A glutamine stands out from a helix of the target, a DUF6894 domain-containing protein from Lichenibacterium, and hydrogen-bonds to the backbone of a designed nanobody. Around it lie hydrophobic side chains and many acidic ones. Every complex described here is a model, and every binding outcome is predicted from such models rather than measured.

Target sequence: MARYYFDVQDGRGFHRDEIGDEFDSFEEAREQAQALLPDIAREELPDGDLHVITCDVRDESGRIIYRGKLTFEGTRDPPWVPRLD

Starting nanobody: EVQLVESGGGVVQPGGSLRLSCAASGFTGIILGMYWYRQAAGIERELIASIHRGGSTTYVDSVKGRFTISRDNSENTMYLQMNSLRAEDTGLYYCARKVLYRDRGPPPRYRYKRYWGQGTLVTVSS

Co-folded model of the target and the binder:
Amino acid sequence: MARYYFDVQDGRGFHRDEIGDEFDSFEEAREQAQALLPDIAREELPDGDLHVITCDVRDESGRIIYRGKLTFEGTRDPPWVPRLD
Amino acid sequence: EVQLVESGGGVVQPGGSLRLSCAASGFTGIILGMYWYRQAAGIERELIASIHRGGSTTYVDSVKGRFTISRDNSENTMYLQMNSLRAEDTGLYYCARKVLYRDRGPPPRYRYKRYWGQGTLVTVSS
Repeated sequence: MARYYFDVQDGRGFHRDEIGDEFDSFEEAREQAQALLPDIAREELPDGDLHVITCDVRDESGRIIYRGKLTFEGTRDPPWVPRLD
Repeated sequence: EVQLVESGGGVVQPGGSLRLSCAASGFTGIILGMYWYRQAAGIERELIASIHRGGSTTYVDSVKGRFTISRDNSENTMYLQMNSLRAEDTGLYYCARKVLYRDRGPPPRYRYKRYWGQGTLVTVSS
């Protein structure tokens, strides 16, 4: 079991997690970051055609060991050429 | 008003079982985790079980295999199933919740906060 911190950044600032939480593995801490991002997006969207939210998983040494990034991007009158990805 | 209210504590013999409940009301924001803590006389409150936003659970070694944390689908109620109880499990049991909420002050920002219940007493005695 190790302690991880979940810092959030959006277009309005950086929000440091000074409480943290204990997980049995890094994979469970990663899943926490992955679960958190859609919830934040639900709170913040709609908010224009570009919206970026980042959740950083930070360990007890202060090192960022995982970064999740969620981006909403809307395009008006998108190009005719179809996109394949 | 934000409230966490524990229930289900009582007196039980060693080897017995209890199920604790924690009812939450008035919460807003994103729930990051839900927790059970216990406090024996003269000892600091200790974390014993967690259930996280991502669905993972943690237990301290002294309760692994005996205690199970769970929550209902609404996240309004959390439970602790305690089996094979021992005298050392005697103490005051608190539920807690970690929340990320958006403070609307100037400027708007997220804040991390932990909330506590009042506790429910568990006594394991022969």

Numbering is sequential along each chain, with no antibody scheme applied. Each step makes one or more replacements in the binder and is compared with the parent, the best design so far.

Q: What do His52→Asn in CDR2 and Tyr112→Phe in CDR3 do together?

A: The pair is computed to be strongly unfavorable and is dropped. Asn52 still rests on target Phe23, and Phe112 on target His15, Arg16 and Asp17, but their predecessors' hydrogen bonds to the target backbone, at Glu22 and Phe6 respectively, are gone. Other CDR2 contacts also vanish, suggesting a loosened loop, though neither replacement is tested alone.

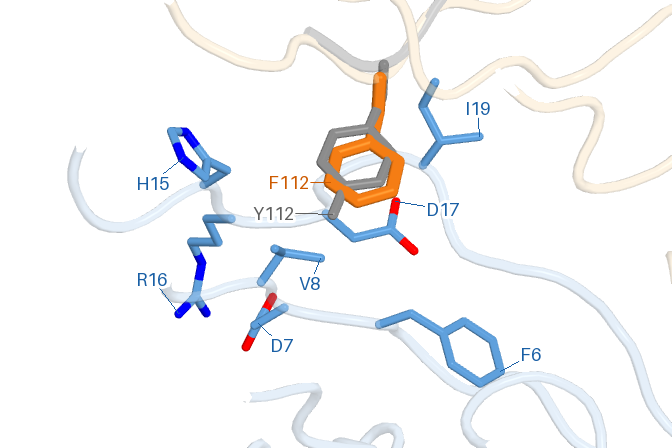
Tyr112→Phe, with the old side chain in gray, the new one in orange, and target residues including Phe6 and His15 in blue. Throughout, dashed lines are the polar contacts of just the one model drawn; the text follows the consensus of the predictions, so the two can differ.

Q: What if Tyr112→Phe is paired with Thr58→Ser in CDR2?

A: Predicted binding is about unchanged, and the parent stays. The smaller Ser58 only grazes target Met1 and Phe23, where threonine packed, while binder Leu47 in the framework meets target Glu22. Phe112 again keeps the ring contacts without the hydrogen bond, so the tyrosine hydroxyl appears dispensable.

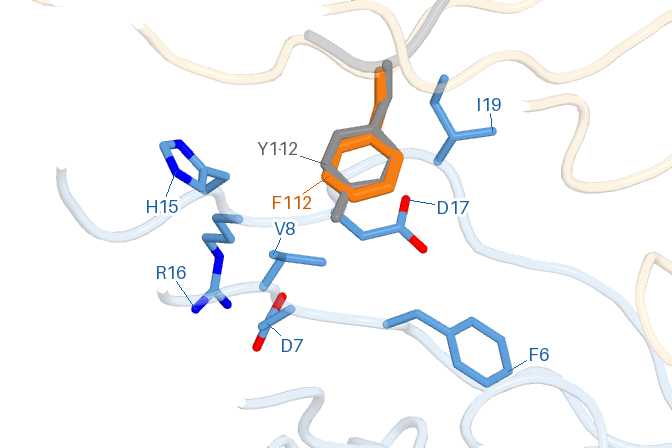
Tyr112→Phe beside target Phe6, His15, Arg16 and Asp17.

Q: How does the binder fare with Ser56→Arg in CDR2 and Tyr112→Asn?

A: It is a far poorer predicted binder. In the parent, Ser56 lies against target Glu28 and Tyr112 covers the target loop from His15 to Asp17. The variant cannot be placed reliably on the target, so its contacts cannot show which replacement is responsible.

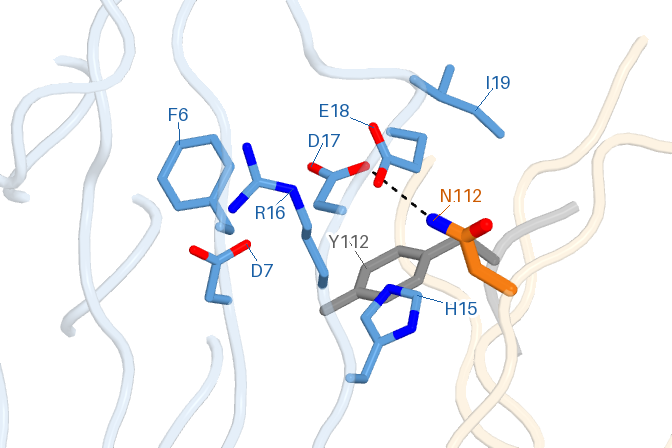
Tyr112→Asn with target His15, Arg16 and Asp17.

Q: What follows from Ile30→Gly in CDR1 and Thr57→Tyr in CDR2?

A: This step is computed to be highly unfavorable. Glycine has no side chain to fill the place of Ile30 against target Leu36, Asp39 and Ile40, while binder position 57 remains at the fringe. Lost hydrophobic packing is the likelier cause, although it is not isolated.

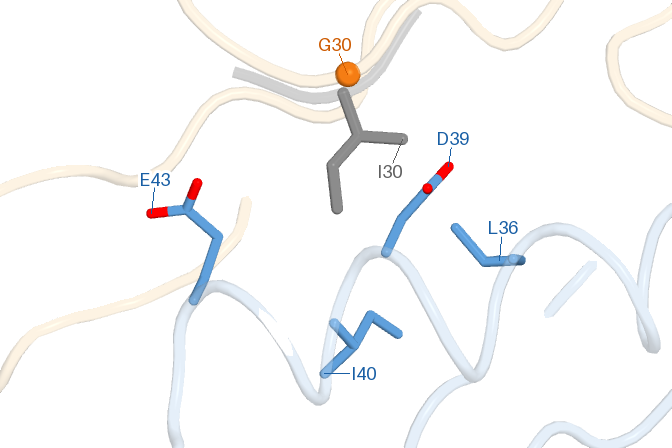
Ile30→Gly facing target Leu36, Asp39, Ile40 and Glu43.

Q: What does Ser56→Asp do alone?

A: It yields a much poorer predicted binder. Asp56 still touches target Glu28, but brings a negative charge close to both that residue and target Glu31. Repulsion from this acidic stretch of helix is the probable explanation, and binder Gly54 also loses its backbone hydrogen bond to target Gln32.

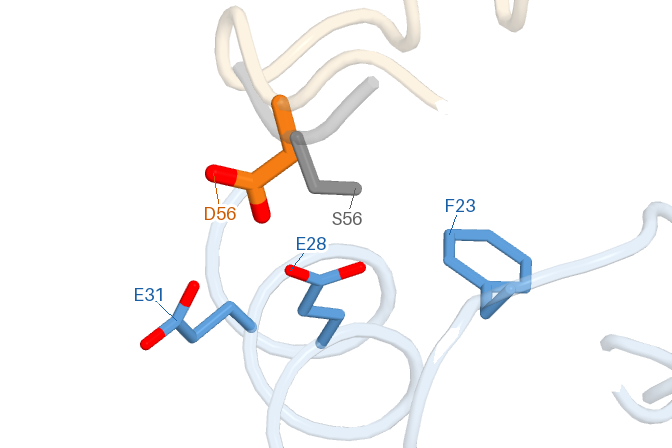
Ser56→Asp near target Phe23, Glu28 and Glu31.

Q: What is the effect of Thr57→Ile with Thr58→Val?

A: The pair is computed to be neutral and is not kept. Ile57, like threonine, only brushes target Asp24. Valine resembles threonine in shape, and Val58 preserves the packing on target Met1 and Phe23 while adding Asp24, with no evident benefit.

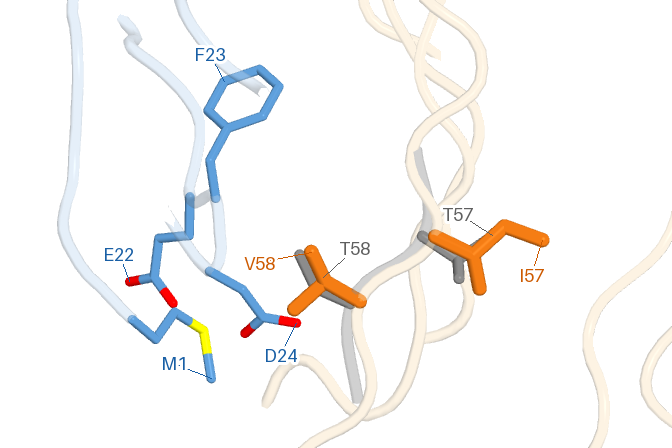
Thr57→Ile and Thr58→Val with target Met1, Phe23 and Asp24.

Q: How does Gly54→Ser in CDR2 combine with Tyr112→Phe?

A: The result is a better predicted binder and becomes the parent. Ser54 retains the backbone hydrogen bond to target Gln32 and adds packing on target Glu31, while Phe112 keeps the ring contacts. Binder Lys98 trades a hydrogen bond to target Gly20 for a salt bridge with target Asp21. Serine may help by filling space or steadying the loop, but it is never tested alone.

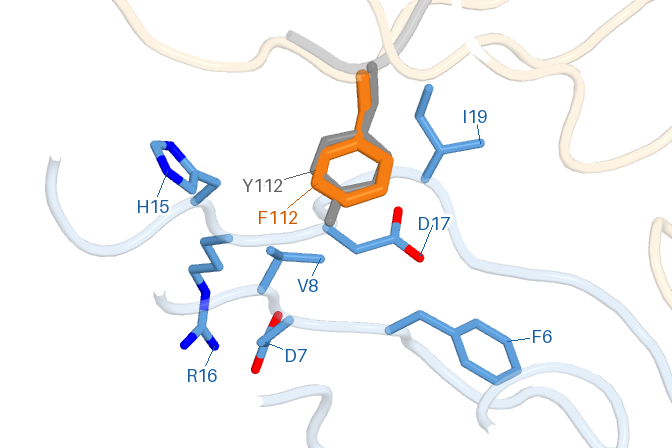
Tyr112→Phe among target Phe6, Val8, His15, Arg16 and Asp17.

Q: What happens with Arg53→Leu in CDR2?

A: The replacement is computed to be favorable and is carried forward. Arginine's salt bridge with target Asp39 gives way to leucine packing on target Ala35 and Leu36, and the backbone hydrogen bond to Gln32 survives. Covering this nonpolar patch of helix seems worth more than the charge pair, which must compete with water.

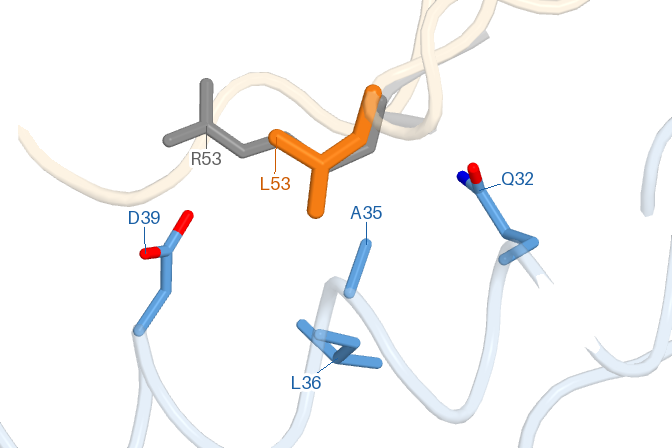
Arg53→Leu beside target Gln32, Ala35, Leu36 and Asp39.

Q: What comes of Thr58→Val together with Tyr110→Arg and Arg114→Leu in CDR3?

A: They give a better predicted binder, and all three enter the parent. Tyr110 lay on target His15, Ile40 and Glu44, hydrogen-bonding to the last. Arg110 stays on His15, adds a backbone hydrogen bond there, and forms salt bridges with target Asp10, Glu43 and Glu44, despite nearing target Arg12. Leu114 gives up most contact with target Ile19 but removes a positive charge near target Arg3, and Val58 reaches target Asp24. Improved charge matching is a plausible reason, though the credit cannot be divided.

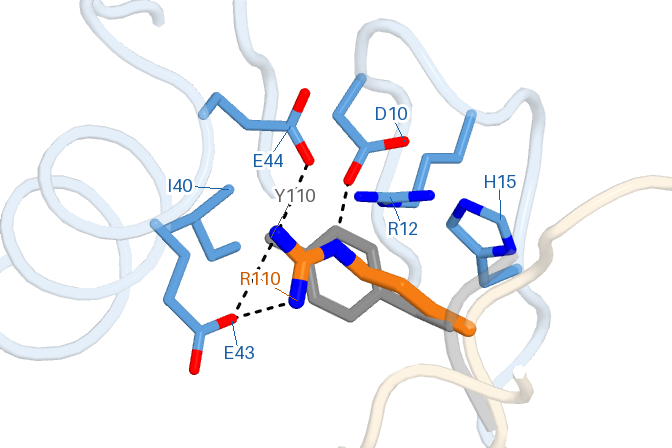
Tyr110→Arg among target Asp10, Arg12, His15, Glu43 and Glu44.

Q: How does Leu114→Val compare with this parent?

A: Predicted binding holds level, so leucine stays. Val114 packs against target Ile19, which leucine hardly reaches, and binder Arg102 gains a salt bridge with target Glu43. These added contacts bring no clear advantage.

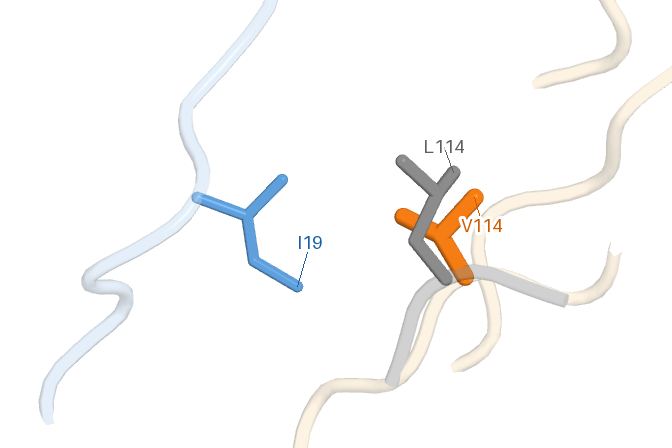
Leu114→Val next to target Ile19.

Q: What does Phe112→Asn do alone?

A: It is computed to be strongly unfavorable. The ring that lay across target His15, Arg16 and Asp17 is removed, and no dependable binding arrangement emerges, as in the earlier variant with Asn112. A small polar amide apparently cannot stand in for that broad surface.

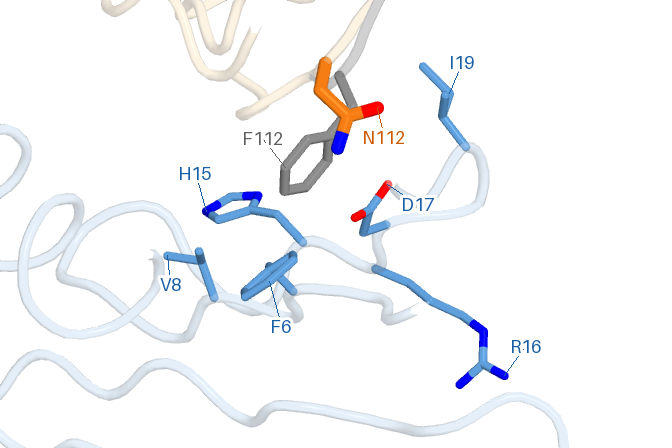
Phe112→Asn laid onto the parent's pose, with target His15, Arg16 and Asp17.

Q: What results from Leu53→Arg, Ser54→Asn and Arg110→Tyr?

A: The variant is a far poorer predicted binder. Arg53 regains target Asp39 at the expense of packing on Ala35 and Leu36. Asn54 loses the hydrogen bond to target Gln32, and Tyr110 offers a hydrogen bond to target Glu44 in place of arginine's salt bridges. Any of these losses could contribute.

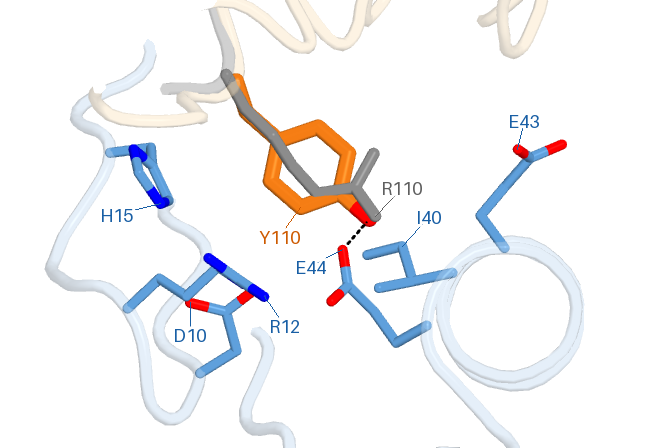
Arg110→Tyr with target Asp10, His15, Ile40, Glu43 and Glu44.

Q: What about Ile31→Thr in CDR1 and Pro108→Gly in CDR3?

A: The computed outcome is essentially a tie, and neither is kept. Binder position 31 makes no lasting target contact with either side chain. Gly108 loses most of proline's contact with target Arg12, which therefore seems to matter little.

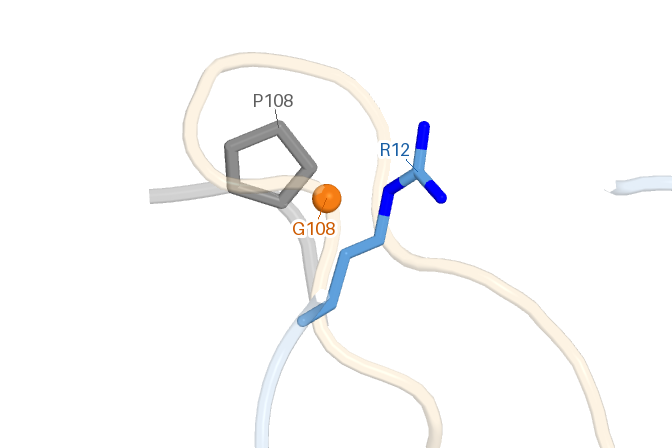
Pro108→Gly beside target Arg12.

Q: How do Arg110→Leu and Phe112→Leu fare together?

A: The pair is computed to be unfavorable. Leu110 packs on target Val8 and His15 and keeps its backbone hydrogen bond, but cannot form salt bridges. Leu112 contacts target Ile19 instead of His15, Arg16 and Asp17. Binder Arg102 picks up target Asp10 and Glu44, apparently without making up for the combined losses.

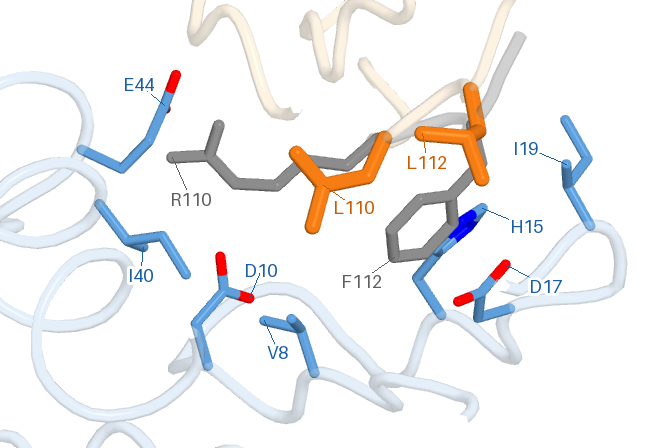
Arg110→Leu and Phe112→Leu with target Val8, Asp10, His15, Asp17 and Ile19.

Q: What is the effect of Arg109→Gln in CDR3?

A: It leaves predicted binding much as it was, and the parent stands. Both side chains only skim target Arg12 and His15, so the charge at this position probably has little to act on.

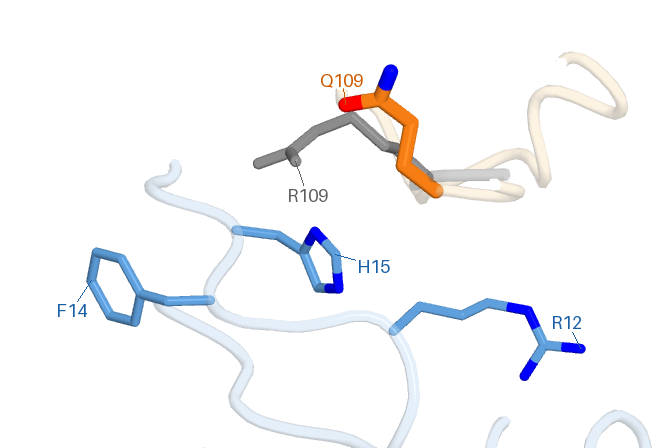
Arg109→Gln near target Arg12, Phe14 and His15.

Q: What do Ser54→Ala and Pro108→Gln do?

A: This step is computed to be neutral and is not adopted. Ala54 matches serine in touching target Glu31 and bonding through its backbone to Gln32, suggesting that the hydroxyl is unnecessary. Gln108 exchanges proline's packing on target Arg12 for a backbone hydrogen bond.

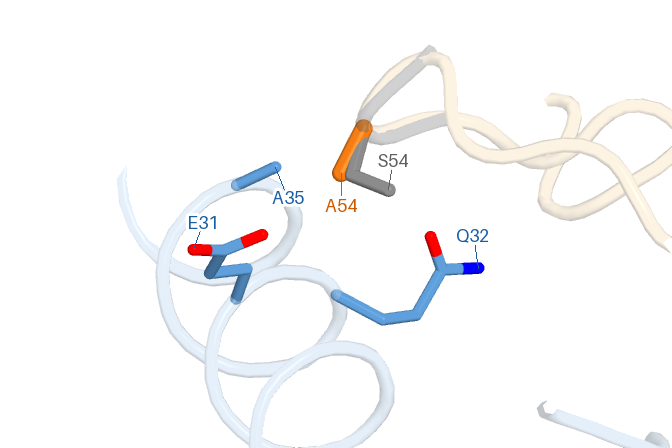
Ser54→Ala beside target Glu31, Gln32 and Ala35.

Q: How does the binder respond to Phe112→Thr?

A: It becomes a poorer predicted binder. Threonine scarcely reaches the target loop that phenylalanine covered, and binder Lys98 shifts its salt bridge from target Asp17 to Asp21, as it does with Leu112. The ring may both supply packing and position its neighbors.

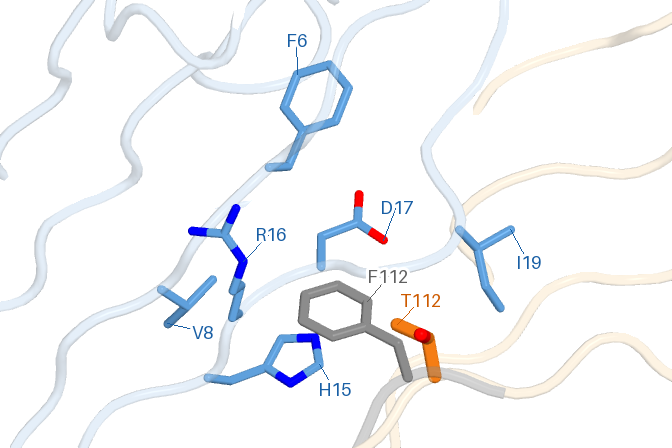
Phe112→Thr with target His15, Arg16, Asp17 and Ile19.

Q: What happens when Leu53→Arg and Arg110→Tyr are made with Ser54 left in place?

A: The combination is computed to be highly unfavorable. Arg53 pairs with target Asp39 and still touches Leu36, but loses Ala35, while Tyr110 forfeits the salt bridges to target Asp10, Glu43 and Glu44. A large drop thus occurs even without Asn54, although the share of each reversal is unknown.

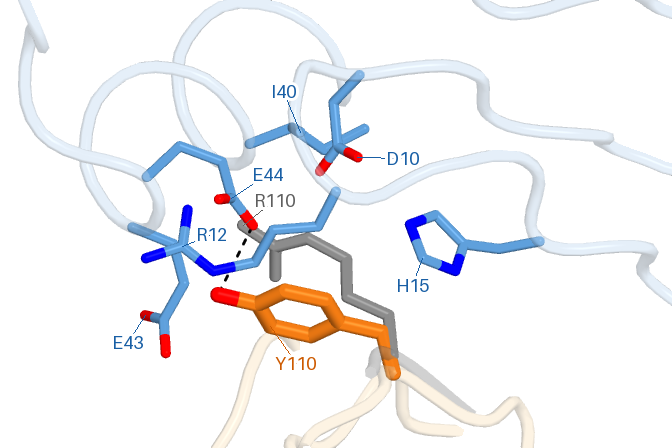
Arg110→Tyr among target Asp10, Arg12, His15, Glu43 and Glu44.

Q: What follows from His52→Leu and Val58→His?

A: A poorer predicted binder results, and the parent is retained. Leu52 stays on target Phe23 but cannot make histidine's hydrogen bonds to target Asp21 and the Glu22 backbone. His58 leaves Phe23 and bonds to target Glu28. The lost polar contacts at position 52 may explain the decline, but the two effects are not separated.

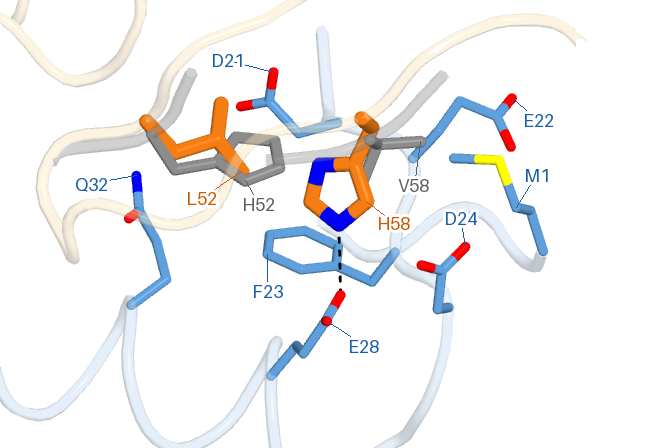
His52→Leu and Val58→His with target Asp21, Glu22, Phe23 and Glu28.

The best design overall carries Arg53→Leu, Gly54→Ser, Thr58→Val, Tyr110→Arg, Tyr112→Phe and Arg114→Leu. It is a far better predicted binder than the starting nanobody, and its interface is modeled with confidence.

Final sequence: EVQLVESGGGVVQPGGSLRLSCAASGFTGIILGMYWYRQAAGIERELIASIHLSGSTVYVDSVKGRFTISRDNSENTMYLQMNSLRAEDTGLYYCARKVLYRDRGPPPRRRFKLYWGQGTLVTVSS

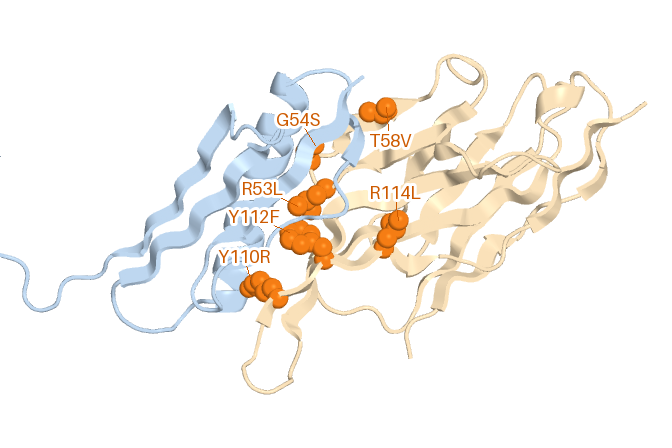
The whole final complex, with the target in pale blue, the binder in pale orange, and side chains that differ from the start as orange spheres.

Along the target helix, the predictions favor hydrophobic binder side chains: leucine at 53 over target Ala35 and Leu36, and probably isoleucine at 30 over Leu36 and Ile40. The backbone of binder residues 32, 53 and 54 holds target Gln32, with a small serine or alanine fitting at 54. Binder Tyr35, His52 and Lys98 supply polar contacts to the target stretch from Asp17 to Glu22.

In CDR3, the predictions favor an aromatic ring at 112 against target His15, Arg16 and Asp17. They also point to arginine at 110 among target Asp10, Glu43 and Glu44, though that evidence comes from combined replacements. Binder positions 31, 108 and 109 appear tolerant, as does 114 between leucine and valine, and 58 accepts small side chains. The predictions argue against a negative charge at 56 near target Glu28 and Glu31, against a nonaromatic residue at 112 and, less certainly, against giving up binder Ile30 or His52.